Target, the flagellar export chaperone FliS from Chromobacterium: MEYAAVDNYTRAHVDMRLVGASPVELVLLLTDGLLEELCRVKSHILHQRLAEKEKSVDKCLRILHGLSASLDLERQDSLAHEMDKLYMHCAWKLNDASARLVVEPLDEVIKLTSDIREGWQNAFDENR

Starting binder, a 112-residue nanobody: EVQLVESGGGLVQAGGSLRLSCVASGIDSDQFLMAWYRQPPGNERDWVATITTSSTRYADSVKGRFTVSRDNAKNTLYLQMNSLEPEDTATYYCWDFLYDIWGQGTLVTVSS

This is the structural model for those sequences.
Amino acid sequence: MEYAAVDNYTRAHVDMRLVGASPVELVLLLTDGLLEELCRVKSHILHQRLAEKEKSVDKCLRILHGLSASLDLERQDSLAHEMDKLYMHCAWKLNDASARLVVEPLDEVIKLTSDIREGWQNAFDENR
Amino acid sequence: EVQLVESGGGLVQAGGSLRLSCVASGIDSDQFLMAWYRQPPGNERDWVATITTSSTRYADSVKGRFTVSRDNAKNTLYLQMNSLEPEDTATYYCWDFLYDIWGQGTLVTVSS
Repeated sequence: MEYAAVDNYTRAHVDMRLVGASPVELVLLLTDGLLEELCRVKSHILHQRLAEKEKSVDKCLRILHGLSASLDLERQDSLAHEMDKLYMHCAWKLNDASARLVVEPLDEVIKLTSDIREGWQNAFDENR
Repeated sequence: EVQLVESGGGLVQAGGSLRLSCVASGIDSDQFLMAWYRQPPGNERDWVATITTSSTRYADSVKGRFTVSRDNAKNTLYLQMNSLEPEDTATYYCWDFLYDIWGQGTLVTVSS
């Protein structure tokens, strides 16, 4: 029972209709949360708070998974596939920065995530 | 181990109020995105309200009557339910986005 609950956390799935937000609104919320948590990872590395760093990295990875899972709703969209590759790249770089306890790859993830956010914000503004 | 436990349900007269609580354990920091759902008897689970670090959202059927809030010091999510109607009768669940985990539910019965 408890083991099943633990196993489920790595398979998070986001149903956009269940959170009461439009698809772009949800993506912006998740991307903003990711940026905030990435900054926390950076702070934890710099201040050698390794237990807290692991918690923040886990949160980042879960948010990235949610972003990737939200793309599944548009299965044949070529932009969705490129975005999925970008999210996977971010996850890889985040894990690398965390394992090596260095901030340079993390700064790259933060910059890439900011660029992705700007792209989604522009898409949201165009739909209004 | 992350766990959600709802409480505060019970029997209440139409027009009355209840406050539900959802206590999160096994988590040391703020929850990023949490929501309340409800399952009326014999029906599917319906979305009620969502809270994030910066916003709240509500289903149209509860807007103006229900308020979701959070006490981070207690790792507790609240649902304040006012002006209750018999249609609000349901088992209420909290849900955490990051861990994709549900509580056991708390039953709310609104009598006419």

The site on FliS comprised a loop around Leu18, Val19 and Gly20, a hydrophobic helical patch at Leu29 and Leu30, and a basic stretch bearing Lys55, Lys59 and Arg62. The nanobody initially met the loop with framework Tyr37 and Trp47, CDR2 Thr50 and CDR3 Trp95. Its Phe32, Thr52 and Phe97 covered the patch, while Leu98 and Tyr99 lay along the basic stretch. Salt bridges joined binder Asp28 to target Lys55 and binder Arg57 to target Glu25.

Nothing was tested at the bench: all structures and changes in binding were computed predictions. Numbering was sequential along each chain and followed no antibody scheme. Each design was built on, and compared with, the best so far, termed the reference.

Design 1 changed threonine 53 and serine 54, both in CDR2, to valine and was far inferior by the score. Thr53 had only grazed target Glu36, and Ser54 had made no lasting contact. The variant could not be placed reliably, and these sparse contacts did not explain why.

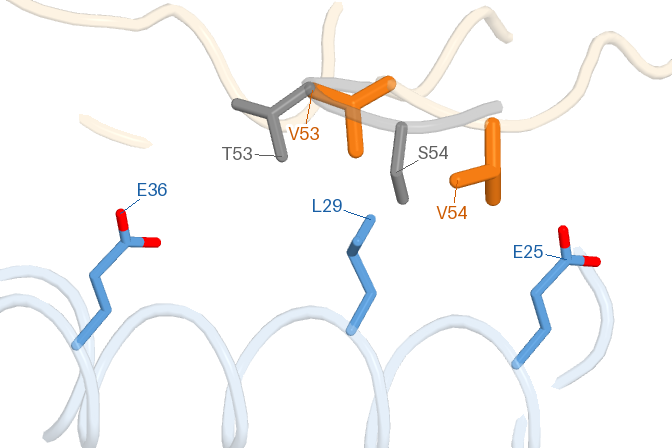
Threonine 53 and serine 54 to valine near target Glu25, Leu29 and Glu36, with old side chains gray, new ones orange and target residues blue. Dashes in these pictures mark polar contacts in a single prediction; the text goes by what most predictions agree on, which may be fewer bonds.

Design 2, with aspartate 28 to arginine in CDR1 and tyrosine 99 to glutamate in CDR3, underperformed in silico. Asp28 had paired with target Lys55, and Tyr99 had rested against target Arg62. No dependable pose emerged. A positive charge facing lysine, or the loss of the ring beside arginine, could have been responsible.

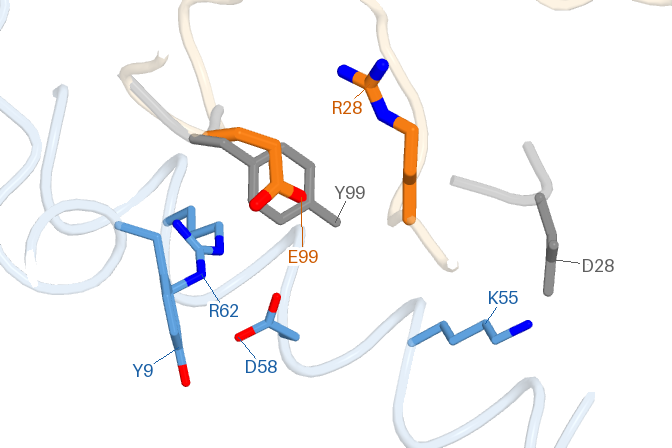
Aspartate 28 to arginine and tyrosine 99 to glutamate, overlaid on the earlier pose, with target Lys55, Asp58 and Arg62.

Design 3 combined leucine 33 to tyrosine in CDR1 with arginine 57 to tyrosine in CDR2, and it underperformed badly in silico. Leu33 had brushed target Val19, while Arg57 had supplied the salt bridge to target Glu25. The new arrangement was uncertain, but neutral tyrosine could not have replaced that charge pair.

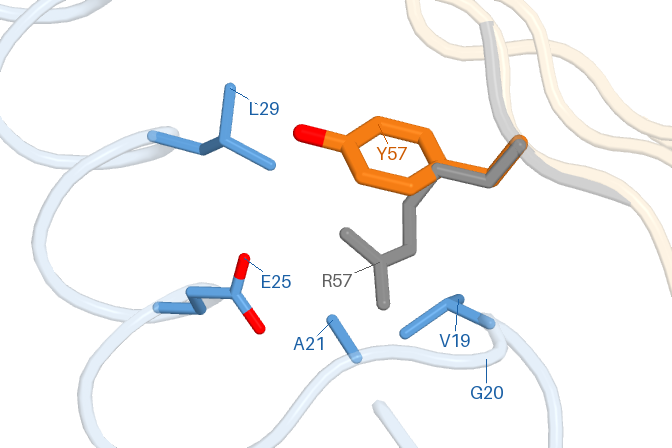
Arginine 57 to tyrosine, overlaid on the earlier pose, with target Val19, Gly20, Ala21 and Glu25.

Design 4 introduced serine 55 to phenylalanine in CDR2 and phenylalanine 97 to tryptophan in CDR3. It was superior by the score and became the reference. Phe55 reached target Ala21, where serine had held no stable contact. Phe97 had touched target Val14 and Leu30, whereas Trp97 spanned Met16, Leu30, Ile63 and Gly66, and binder Trp95 took up Val14. The larger indole probably filled this nonpolar space more fully, although either substitution could have contributed.

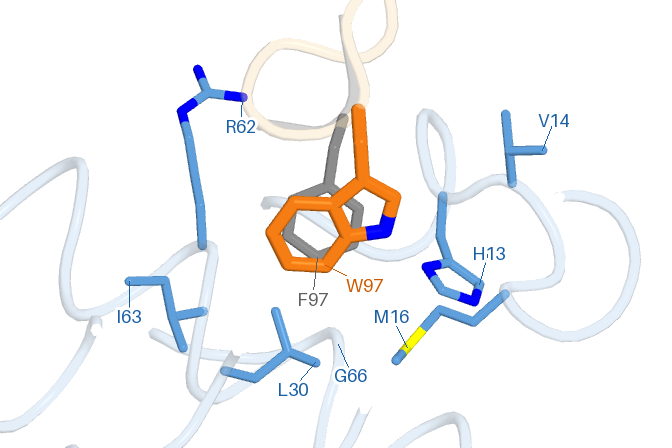
Phenylalanine 97 to tryptophan among target Val14, Met16, Leu30, Ile63 and Gly66.

In design 5, aspartate 28 to glutamate and threonine 52 to isoleucine gave a result far inferior by the score. In the reference, Asp28 paired with target Lys59 and CDR2 Thr52 lay against target Leu29. Despite the retained charge, no reliable pose was found. Each substitution added bulk, which may have disturbed the fit.

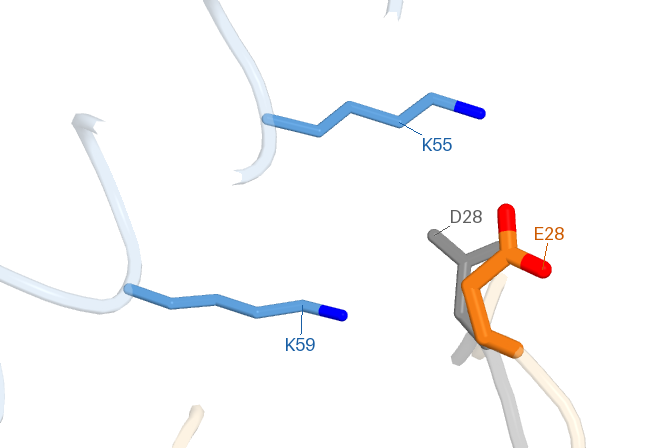
Aspartate 28 to glutamate, overlaid on the earlier pose, with target Lys55 and Lys59.

Design 6 took both aspartate 28 and leucine 98 to tyrosine and underperformed heavily in silico. It gave up the acid facing target Lys59 and the CDR3 leucine that had nestled against Lys59 and Arg62. Its placement was unresolved, so crowding by the rings remained only a possible cause.

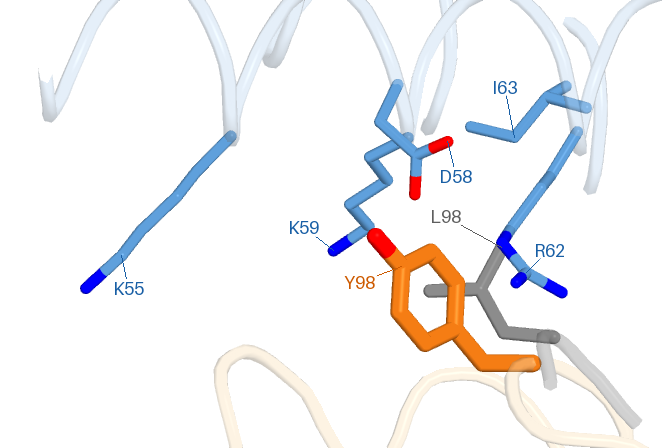
Leucine 98 to tyrosine beside target Lys59, Arg62 and Ile63.

With aspartate 28 to threonine and arginine 57 to lysine, design 7 outperformed the reference in silico and replaced it. Thr28 surrendered the salt bridge to target Lys59 and had no persistent partner, so that bridge appeared dispensable. Lys57 kept arginine's contacts with target Gly20 and Glu25 and added Ala21. The slimmer cation may have fitted the loop better, but its effect was not isolated.

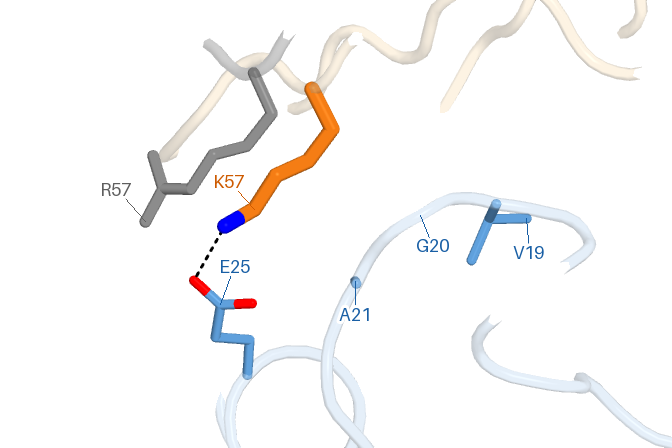
Arginine 57 to lysine with target Gly20, Ala21 and Glu25.

Design 8, carrying glutamine 31 to methionine in CDR1 and phenylalanine 55 back to serine, was superior by the score and was adopted as the reference. Neither residue at position 31 engaged the target steadily, and Ser55 relinquished the ring's contacts with target Ala21, Glu25 and Leu29. The pose shifted, bringing binder Leu33 and Thr50 onto target Leu18 and Trp95 onto Met16. Binder Tyr37 lost its hydrogen bond to the Leu18 backbone, Trp47 left Gly20, and Trp95 left Val19. The gain plausibly arose from this reseating, since neither new side chain offered a direct explanation.

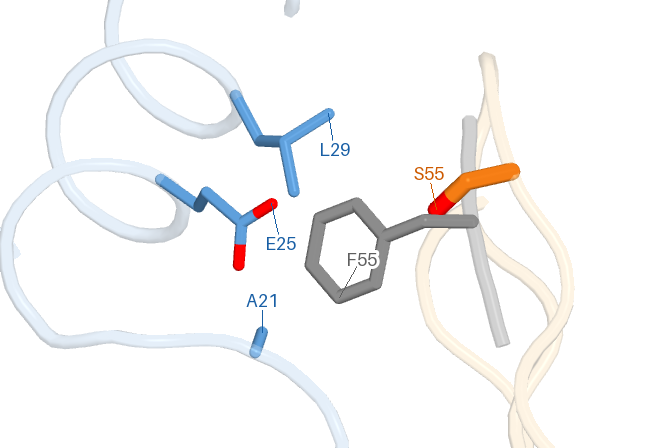
Phenylalanine 55 to serine near target Ala21, Glu25 and Leu29.

Design 9 paired glycine 26 to aspartate in CDR1 with tyrosine 99 to methionine and proved markedly inferior by the score. Gly26 had lacked a regular partner, whereas Asp26 formed a salt bridge with target Lys55. Met99 lay against target Arg62, as tyrosine had, and added a backbone hydrogen bond to it. These contacts did not account for the decline, which may have reflected the loss of glycine's backbone freedom or of the aromatic ring.

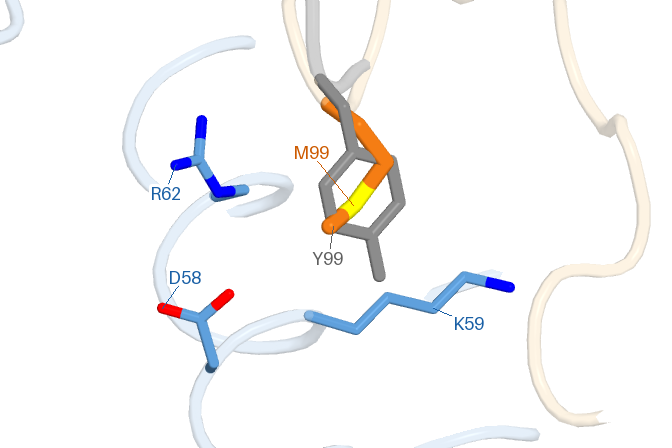
Tyrosine 99 to methionine with target Asp58, Lys59 and Arg62.

Design 10, with glycine 26 to serine and lysine 57 to tyrosine, greatly underperformed in silico. Ser26, like glycine, stayed clear of the target. Tyr57 touched target Gly20 and Ala21 but lacked the hydrogen bond that Lys57 by then made to the Gly20 backbone. The binder moved, gaining a salt bridge from Asp30 to target Lys59 and packing from Trp47 on Gly20 and Thr50 on Val19. These apparently did not offset losing the Leu18 and Met16 contacts acquired in design 8.

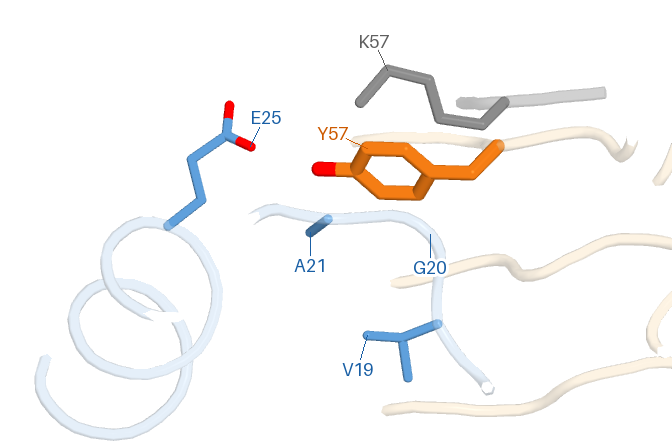
Lysine 57 to tyrosine with target Val19, Gly20, Ala21 and Glu25.

Glycine 26 to glutamate and threonine 28 to methionine made design 11 far inferior by the score. Neither new residue held a contact, whereas Thr28 had leaned on target Lys55 in the reference. Binder Thr50 left target Leu18, Trp97 lost a hydrogen bond to the Met16 backbone, and Asp30 approached the like-charged target Glu37. The CDR1 changes thus seemed to unsettle distant parts of the interface.

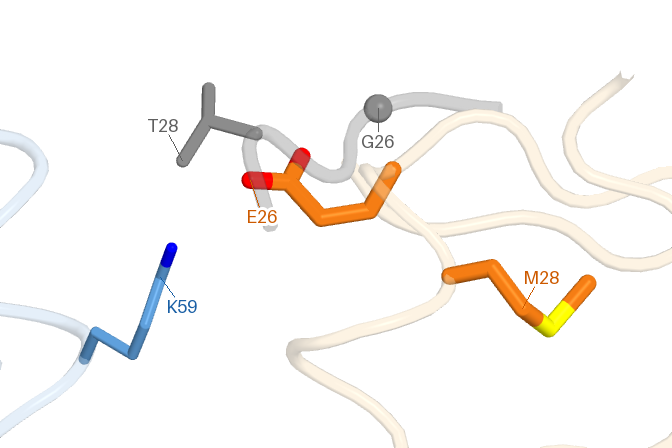
Glycine 26 to glutamate and threonine 28 to methionine near target Lys59, with the old binder overlaid on the new pose.

Design 12 changed glycine 26 to asparagine and threonine 50 to valine, and it underperformed severely in silico. Gly26 had no stable contact to lose, but Thr50 had packed against target Leu18 and hydrogen-bonded to the Val19 backbone. No trustworthy pose was obtained. Valine preserved threonine's shape without its hydroxyl, a plausible cost, although every design replacing Gly26 had also fared poorly.

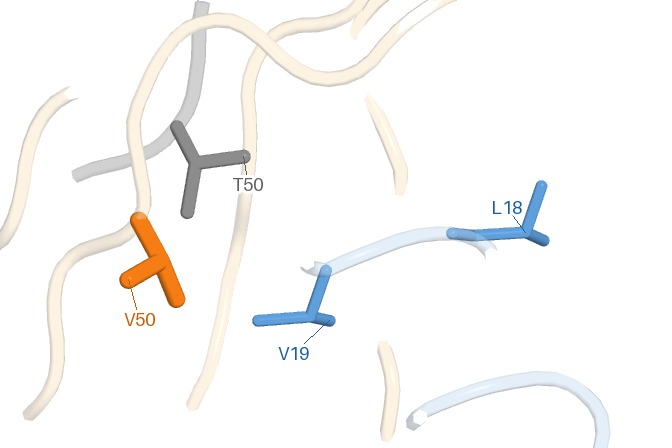
Threonine 50 to valine beside target Leu18 and Val19.

Design 13 returned lysine 57 to arginine and tryptophan 97 to phenylalanine and was much inferior by the score. Arg57 retained lysine's interactions with target Gly20 and added a salt bridge to Glu25. Trp97 had contacted target His13, Leu18, Leu26 and Leu30 and bonded to the Met16 backbone, while Phe97 reached only Leu30 and Gly66. The pose shifted much as in design 10, again forfeiting packing on Leu18 and Met16. Together with design 4, this suggested that the indole mattered, though it was never changed alone.

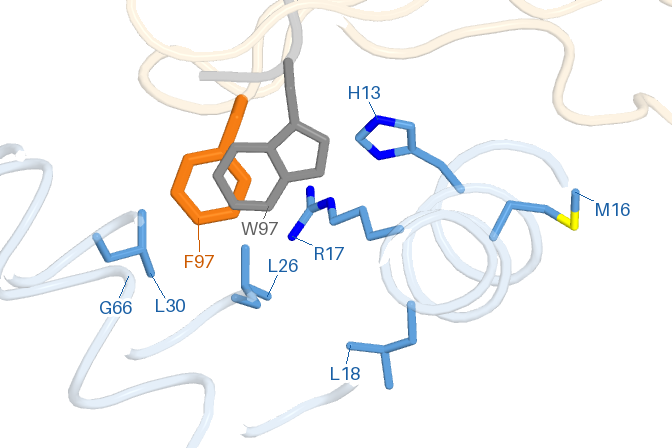
Tryptophan 97 to phenylalanine among target His13, Met16, Leu18, Leu26, Leu30 and Gly66.

In design 14, threonine 53 to asparagine and leucine 98 to phenylalanine led to a large underperformance in silico. Thr53 had only skimmed target Leu29, whereas Leu98 had fitted among target Lys59, Arg62 and Ile63. The complex was not modelled with confidence, and a rigid ring may have been too large for that space.

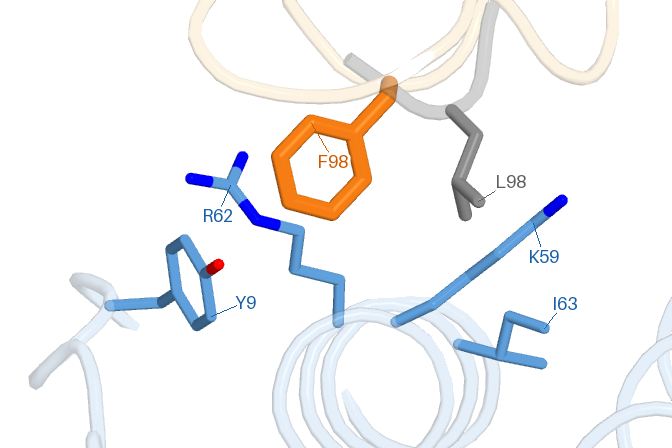
Leucine 98 to phenylalanine with target Lys59, Arg62 and Ile63.

Design 15 combined aspartate 30 to glutamate in CDR1 with leucine 98 to phenylalanine and was far inferior by the score. Asp30 had formed a salt bridge with target Arg40 and a backbone hydrogen bond with Lys59. The variant's pose was again indeterminate. The longer acid may have been misaligned, but the recurring ring at position 98 was an equally plausible cause.

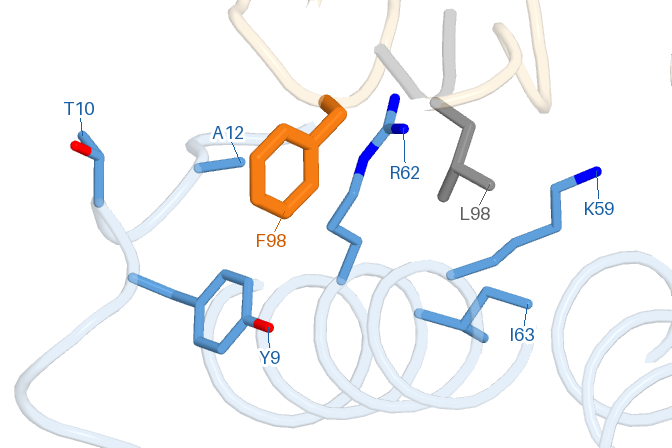
Leucine 98 to phenylalanine near target Tyr9, Lys59, Arg62 and Ile63.

Design 16, with serine 29 to arginine and leucine 33 to alanine in CDR1, underperformed by a wide margin in silico. Ser29 had hydrogen-bonded to target Glu37 and Lys59, and Leu33 had bridged target Leu18 and Leu29. No credible pose resulted. Arginine may have crowded a tight polar spot, and alanine was probably too short to span the leucines.

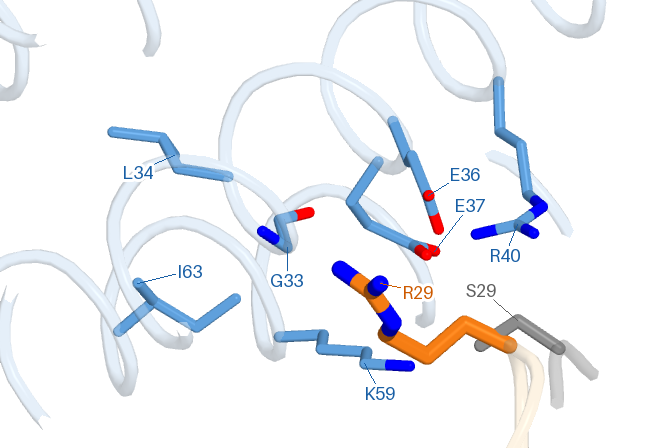
Serine 29 to arginine, overlaid on the earlier pose, with target Glu37, Arg40 and Lys59.

The best overall was design 8, which had a confidently predicted interface and was far superior to the starting nanobody by the score. It retained aspartate 28 to threonine, glutamine 31 to methionine, arginine 57 to lysine and phenylalanine 97 to tryptophan.

Final binder: EVQLVESGGGLVQAGGSLRLSCVASGITSDMFLMAWYRQPPGNERDWVATITTSSTKYADSVKGRFTVSRDNAKNTLYLQMNSLEPEDTATYYCWDWLYDIWGQGTLVTVSS

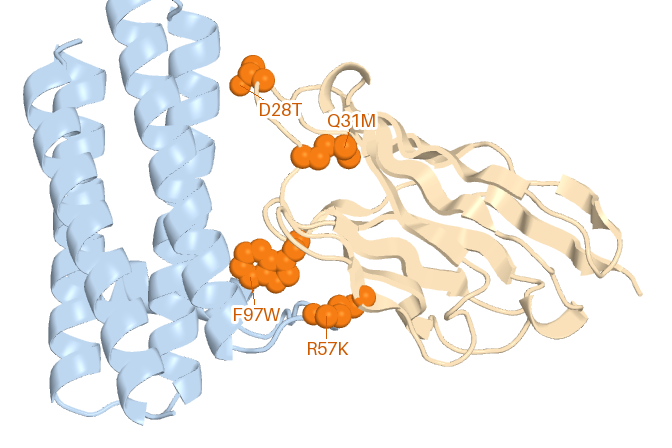
The final complex, with the target pale blue, the binder pale orange and side chains differing from the start as orange spheres.

The predictions favored a binder that covered the nonpolar surface of FliS around Met16, Leu18, Leu29 and Leu30. Tryptophan at binder position 97 made the broadest contact, supported by Phe32, Leu33, Trp47, Thr52 and Trp95. The target loop's backbone offered hydrogen bonds to binder Trp97, Thr50 and Lys57. Compact polar residues in CDR1 suited the charged edge, with Thr28 at target Lys55, Ser29 at Glu37 and Lys59, and Asp30 at Arg40. Beside target Arg62, the preferred binder residues were leucine at 98 and tyrosine at 99.

Because substitutions came in pairs, these preferences remained inferences. The predictions argued against replacing Gly26, placing side chains longer than aspartate at 28, putting aromatic rings at 57 or 98, or shrinking Trp97. Extra salt bridges did not rescue predicted binding in designs that lost packing on the target loop.